# Nanobody substitutions against a DUF424 family protein

The target was a DUF424 family protein from a Candidatus Aenigmatarchaeota archaeon.

Target sequence: MRAQQPNPSDPKKFWCKVYQTKHEVVAAICDEDVLGRTLEDEKFKLTVNRSFYGGLLIGERVALKIMQKVTIGNLMGEHIVEVALRGGFITRENLIFIDGVPHAQFAKLNQR

Starting nanobody, numbered sequentially like the target: EVQLVESGGGLVQAGGSLRLSCVASGITVGFLLLAWYRQPPGNERDWVATILLDSTGYADSVKGRFTVSRDNAKNTLYLQMNSLEPEDTATYYCWDQVRKIWGQGTLVTVSS

The predicted pose of the binder on its target:
């Protein structure tokens, strides 16, 4: 195992599960520390379900490659949302906030 | 082709119940952020309820009276509306936030 080097912005990890359906390839990605949390505000109560997001733990570069290849992204958490913003997969208009945690989805246009 | 088709609207007396359906084609409802909105006569569309996986959120005006759910086998989103009031009169739409697609709407009229 390589040695871990602490710094103020330690590399972030993400839970990722990929779904193949008849029509879509969906990546469900959330921040490592968000999985399993129940997020609640005045309008919503949402559990970040392990059954939906709880796949493989991946780094940012792998997350970007997956987002490039899938047709739908379902993103939960401050860090994965920021990665997707920087990568151009979403805009700030795509964001909703649940208990202060951002959620966003993107879809790519299908060609005939 | 992606389509959302609402049904189940009609005329009902105050205190009554209705169940609306939104049948989806060309997309899979089970993992997307789907919502119900309503447009009262002469007004803008207002958010009613949202479902994401097993988690739901409701506008304050409908909490405790309306329940959103889905049936993945039928690719259908539901809105169970109980204890209806005249102010619930509106055209109800389902909304796919990912693809920015509205259904055509179904009219609910609640009489005194």

All structures and binding effects were predicted from computer models of the interface, not measured.

Variant 1. The nanobody's Ser55, in CDR2, was changed to Asp. The serine had packed against target Leu46 and hydrogen-bonded to the Thr47 backbone. The substitution was expected to reduce affinity, so the starting design remained the baseline. No reliable binding arrangement emerged, perhaps because a carboxylate sits poorly beside leucine and backbone carbonyls.

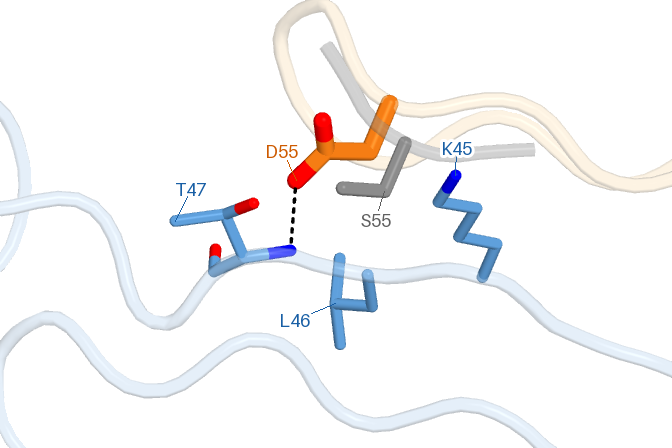
Ser55 to Asp near target Lys45, Leu46 and Thr47, with the old side chain gray, the new one orange and target residues blue. Only one of the repeated predictions is pictured each time, with dashes for its possible hydrogen bonds; a bond that most other predictions lack is treated as absent in the text.

Variant 2. In CDR3, Val98, which lay against target Gln105 and Ala107, became Thr. Predicted affinity hardly moved, and valine stayed. The similarly shaped threonine kept both contacts, reached target Phe106 and hydrogen-bonded to Gln105. That bond may only have repaid the cost of taking a hydroxyl out of water.

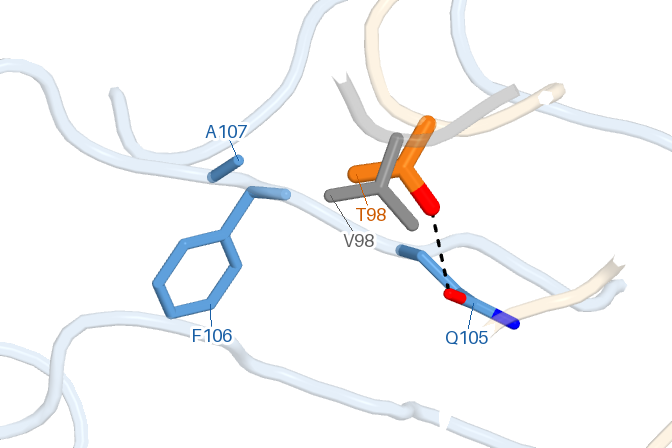
Val98 to Thr, with target Gln105, Phe106 and Ala107.

Variant 3. Asp54 in CDR2 only grazed target Asn49 and was replaced with Gly. This was expected to enhance affinity and became the baseline. Glycine made no lasting contact, but nanobody Ser55 switched its hydrogen bond from the target's Thr47 backbone to that of Lys45. Nanobody Leu52 left target Leu46, while Val98 reached target Phe106. Extra flexibility or the loss of charge may have let the loop settle differently.

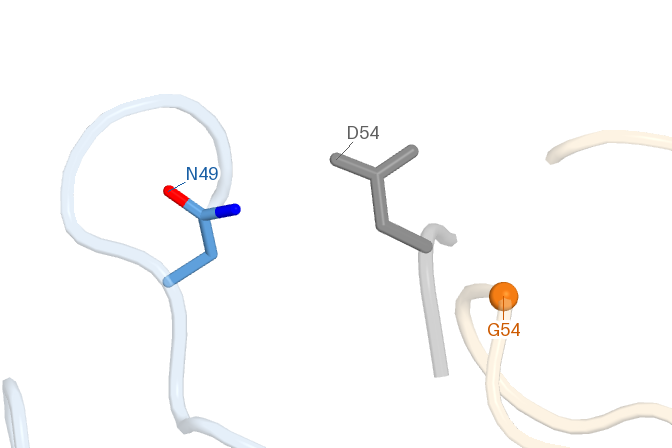
Asp54 to Gly, with target Asn49.

Variant 4. Two substitutions came together: Gly26 to Tyr in CDR1 and Val98 to Ala in CDR3. The glycine had brushed target Glu24, and the valine had packed along target Gln105, Phe106 and Ala107. The pair was expected to enhance affinity, and both were carried forward. Tyr26 found no steady partner, whereas Ala98 retained Gln105 and Phe106 and formed a backbone-to-backbone hydrogen bond with Ala107. Nanobody Phe31 traded packing on target Thr21 for a backbone hydrogen bond to Gln105. This variant alone could not apportion the credit.

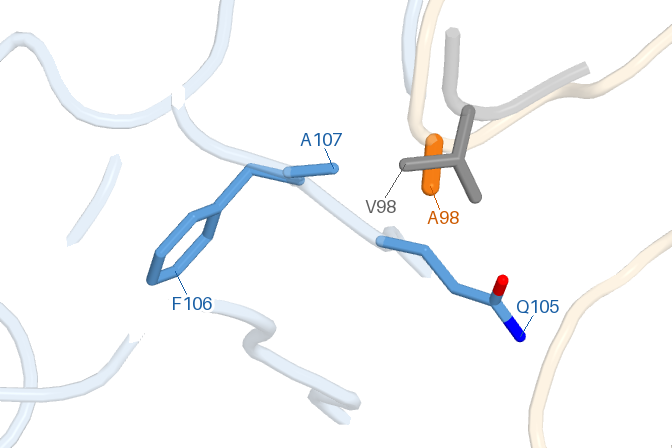
Val98 to Ala, with target Gln105, Phe106 and Ala107.

Variant 5. Leu32 in CDR1, resting on target Ile72, was changed to Trp. A reduction in affinity was expected, and leucine was kept. Tryptophan touched both Ile72 and target Gln105, but its rigid ring was probably too bulky to fit comfortably.

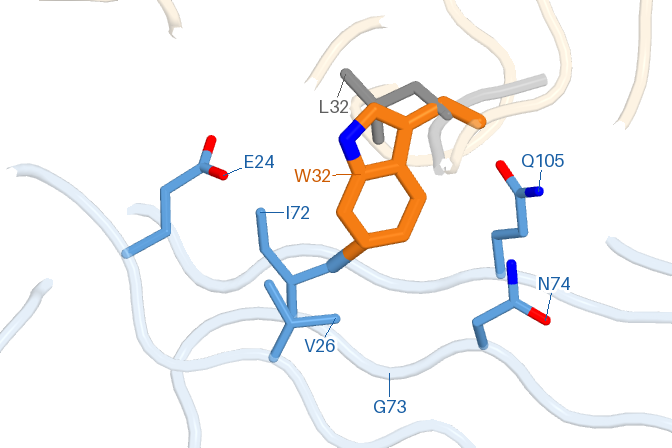
Leu32 to Trp, with target residues including Ile72, Asn74 and Gln105.

Variant 6. Next came Leu33 to Pro. This leucine packed on target Ile96 and hydrogen-bonded through its backbone to target Gln105. The substitution was expected to reduce affinity sharply and was discarded. The complex could not be modelled with confidence. Proline lacks an amide hydrogen and restricts the backbone, so it plausibly disrupted both the bond and the local fold.

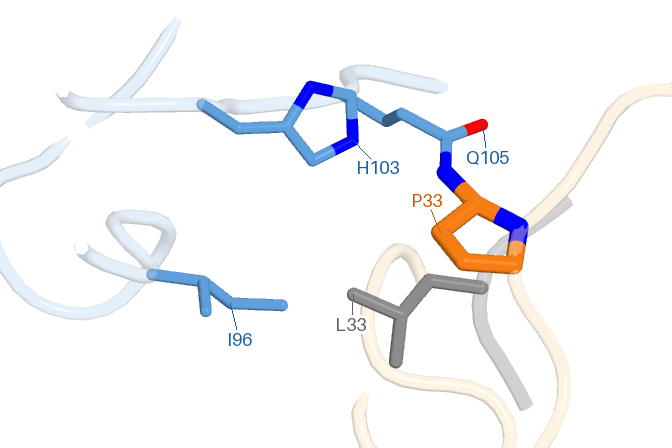
Leu33 to Pro, with target Ile96, His103 and Gln105.

Variant 7. Gly30, a CDR1 residue with no persistent target contact, became Glu. Expected affinity was essentially unchanged, as was the baseline. The glutamate also found no partner and presumably faced solvent. Nanobody Tyr26 and Phe31 picked up target His23 and Thr21, respectively, while Phe31 lost its bond to Gln105.

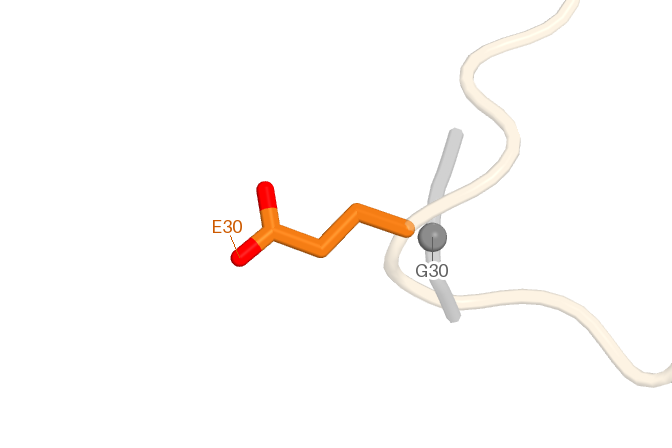
Gly30 to Glu, with no target residue near enough to draw.

Variant 8. Ala98, packed on target Gln105 and Phe106 and backbone-paired with Ala107, was returned to Val. This was expected to reduce affinity, so alanine stayed. Valine touched all three residues but lost the backbone bond. With Tyr26 held constant, the comparison isolated alanine's benefit: its small side chain probably let the two backbones approach more closely than a branched one could.

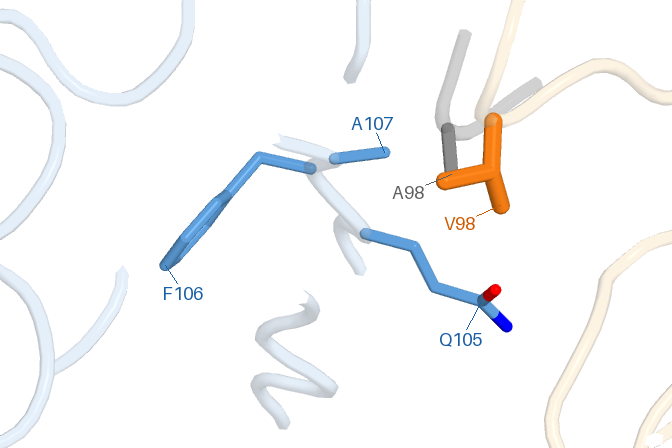
Ala98 to Val, with target Gln105, Phe106 and Ala107.

Variant 9. Leu32 to Ile was combined with Ser55 to Lys. The leucine had contacted target Ile72, while the serine had touched target Leu46 and bonded to the Lys45 backbone. Together they were expected to reduce affinity, and neither was retained. Both new residues kept their packing, but Lys55 lacked the hydrogen bond, and nanobody Phe31 lost its bond to target Gln105. Gains elsewhere, including a salt bridge from nanobody Lys100 to target Glu93, apparently did not compensate. Either substitution could have been responsible.

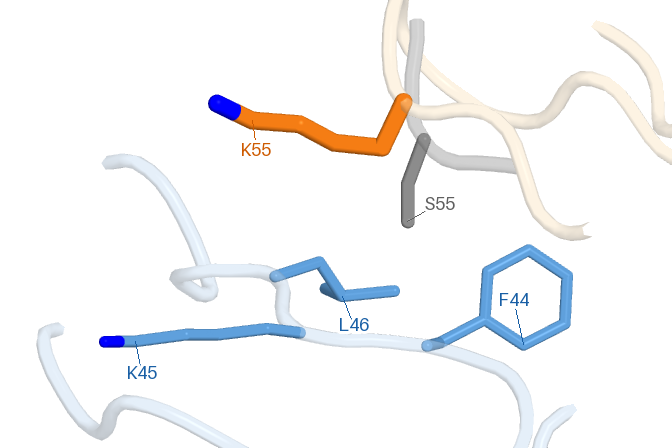
Ser55 to Lys, with target Phe44, Lys45 and Leu46.

Variant 10. Ser55, still engaging target Leu46 and the Lys45 backbone, was changed to Gly. This was expected to enhance affinity greatly and gave a new baseline. Gly55 itself made only glancing contact, but the flanking Gly54 and Thr56 formed backbone-to-backbone hydrogen bonds with target Thr47 and Lys45, respectively. Framework Trp47 also packed on target Phe44, although nanobody Leu53 left Leu46. Removing the side chain probably let CDR2 lie along the target strand, which Ser, Asp and Lys may all have hindered.

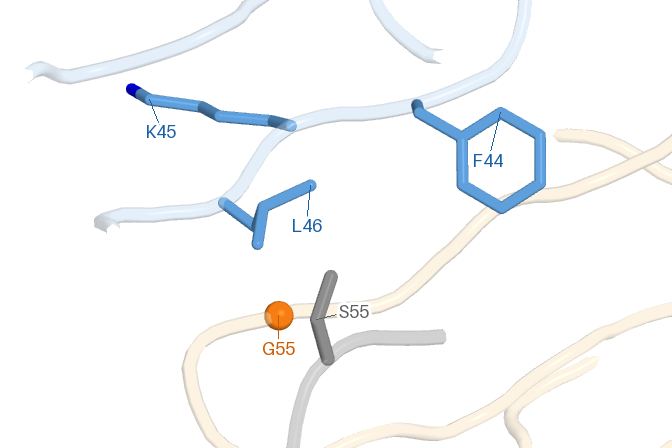
Ser55 to Gly, with target Phe44, Lys45 and Leu46.

Variant 11. Lys100 in CDR3, in marginal contact with target Thr91 and Asn94, became Gly. No real change in affinity was predicted, and lysine remained. Glycine held no contact, while nanobody Tyr26 and Phe31 gained target His23 and Thr21. The lysine seemed to contribute little here.

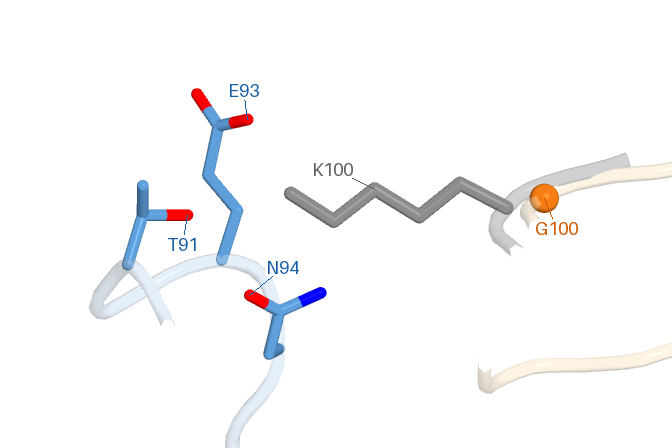
Lys100 to Gly, with target Thr91, Glu93 and Asn94.

Variant 12. Arg99 in CDR3 formed a salt bridge with target Glu24 and was replaced with Asn. Affinity was expected to hold level, and the baseline stood. Asparagine packed on target Ala107 and Asn110 and hydrogen-bonded to the latter, possibly offsetting the lost bridge. The His23 and Thr21 contacts of the previous variant reappeared.

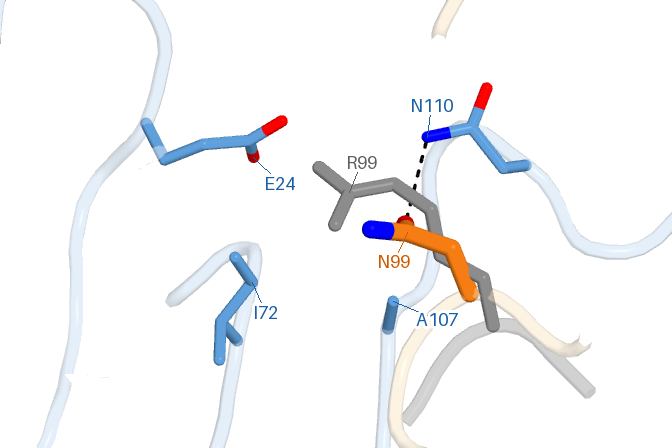
Arg99 to Asn, with target Glu24, Ile72, Ala107 and Asn110.

Variant 13. Leu53 in CDR2, which lay against target Asn49 and Phe52, was shortened to Val. An enhancement of affinity was expected, and valine joined the baseline. It kept only Phe52, while nanobody Thr28 gained a backbone hydrogen bond to target Glu24, and Tyr26 and Phe31 packed on target His23 and Thr21. Those last contacts had also appeared in neutral variants, so a snugger fit at Phe52 or the new bond seemed the likelier explanation.

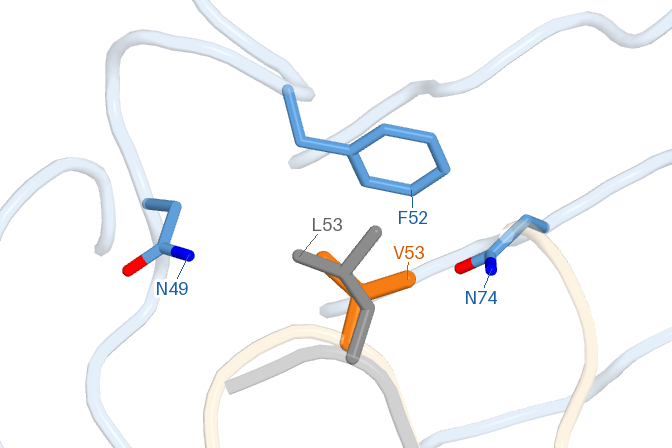
Leu53 to Val, with target Asn49, Phe52 and Asn74.

Variant 14. Leu32, the partner of target Ile72, was changed to Val. Predicted affinity stayed about the same, so leucine was retained. Valine only skimmed Ile72 and Gln105. Nanobody Leu33 lost target Ile96, and Thr28 gained target Thr21. Position 32 appeared to tolerate shrinking better than enlargement.

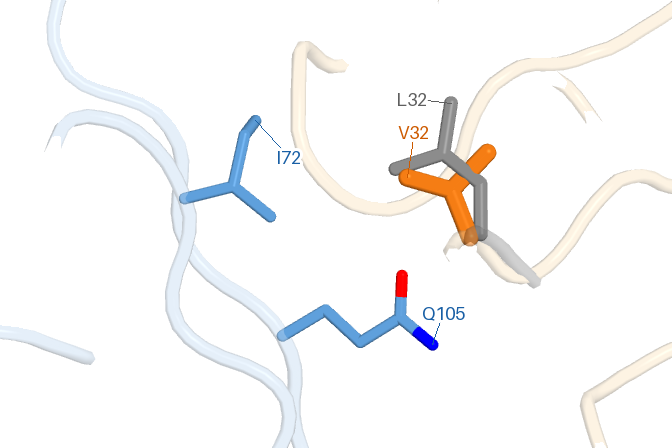
Leu32 to Val, with target Ile72 and Gln105.

Variant 15. Gly57 to Tyr in CDR2 was paired with Arg99 to Asn. The glycine had lightly touched target Lys43 and Phe44, and the arginine had bridged to target Glu24 and packed on Ala107. The combination was expected to reduce affinity substantially and was dropped. Tyr57 packed on Phe44 and Asn99 on target Leu109, but nanobody Tyr26, Thr28 and Leu33 lost their contacts with target His23, Glu24 and Ile96. Because Asn99 alone had been neutral on an earlier baseline, crowding by tyrosine was the likelier, though unproven, cause.

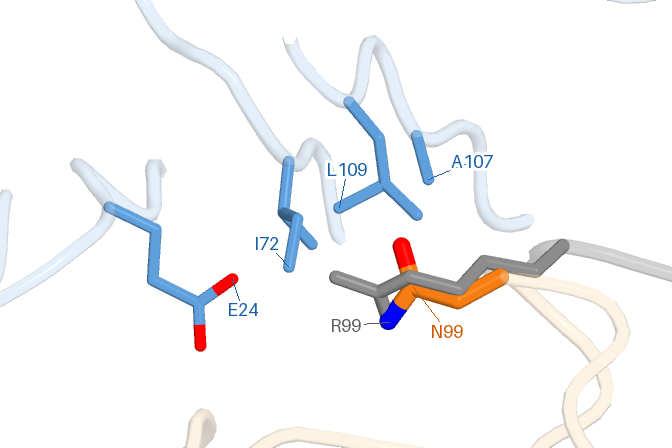
Arg99 to Asn, with target Glu24, Ile72, Ala107 and Leu109.

Variant 16. Ile27 in CDR1, at the fringe of target Glu24, became Tyr. The expected effect on affinity was negligible, and isoleucine stayed. Tyr27 took over target His23 from Tyr26, while nanobody Thr28 exchanged its backbone bond to Glu24 for packing on Glu24 and Ile72. Contacts were apparently redistributed without net gain.

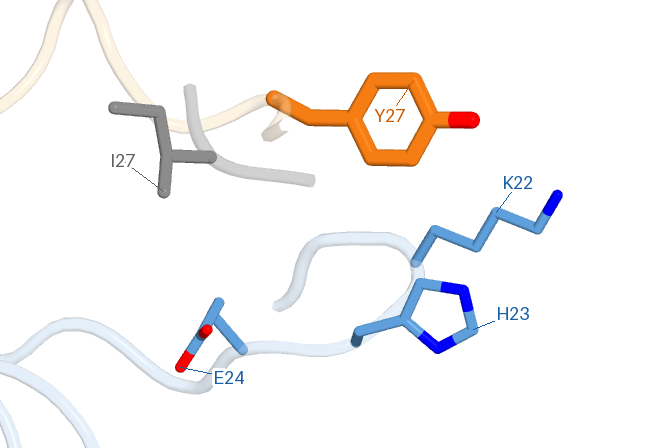
Ile27 to Tyr, with target Lys22, His23 and Glu24.

The best design overall was variant 13, carrying Tyr26, Val53, Gly54, Gly55 and Ala98. Its interface was modelled confidently, and it was expected to bind far more tightly than the starting nanobody.

Final sequence: EVQLVESGGGLVQAGGSLRLSCVASYITVGFLLLAWYRQPPGNERDWVATILVGGTGYADSVKGRFTVSRDNAKNTLYLQMNSLEPEDTATYYCWDQARKIWGQGTLVTVSS

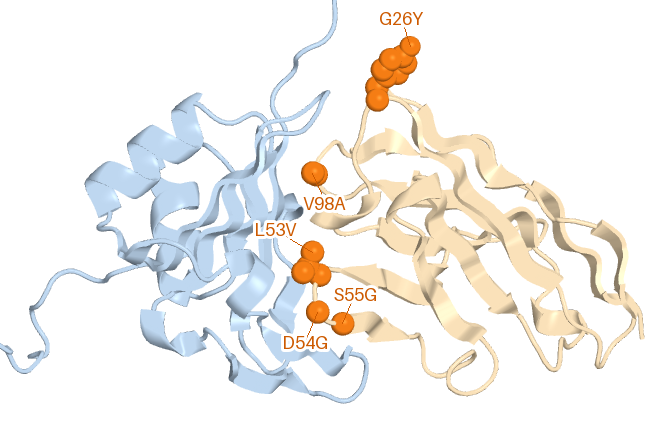
The final complex, with the target pale blue, the nanobody pale orange and the side chains that differ from the start as orange spheres.

For this target, the predictions favored close backbone pairing at two sites. Nanobody Gly54, Thr56 and Tyr58 paired with target Thr47, Lys45 and Lys43, and Ala98 paired with target Ala107. These sites favored small residues: glycine at 54 and 55, alanine at 98, and probably glycine at 57.

Hydrophobic side chains carried much of the remaining interface. Nanobody Phe31 lay against target Tyr19, Thr21, Val26 and Phe52, with Leu32 on Ile72, Leu33 on Ile96 and the compact Val53 on Phe52. The nanobody's Trp47, Thr50 and Leu52 covered target Phe44. The benefit of Tyr26 was never isolated, and the charges at 99 and 100 appeared dispensable despite their final salt bridges to target Glu24 and Glu93.

The predictions argued against proline at 33, tryptophan at 32, branched side chains at 98 and aspartate at 54 or 55, and less certainly against lysine at 55 and tyrosine at 57.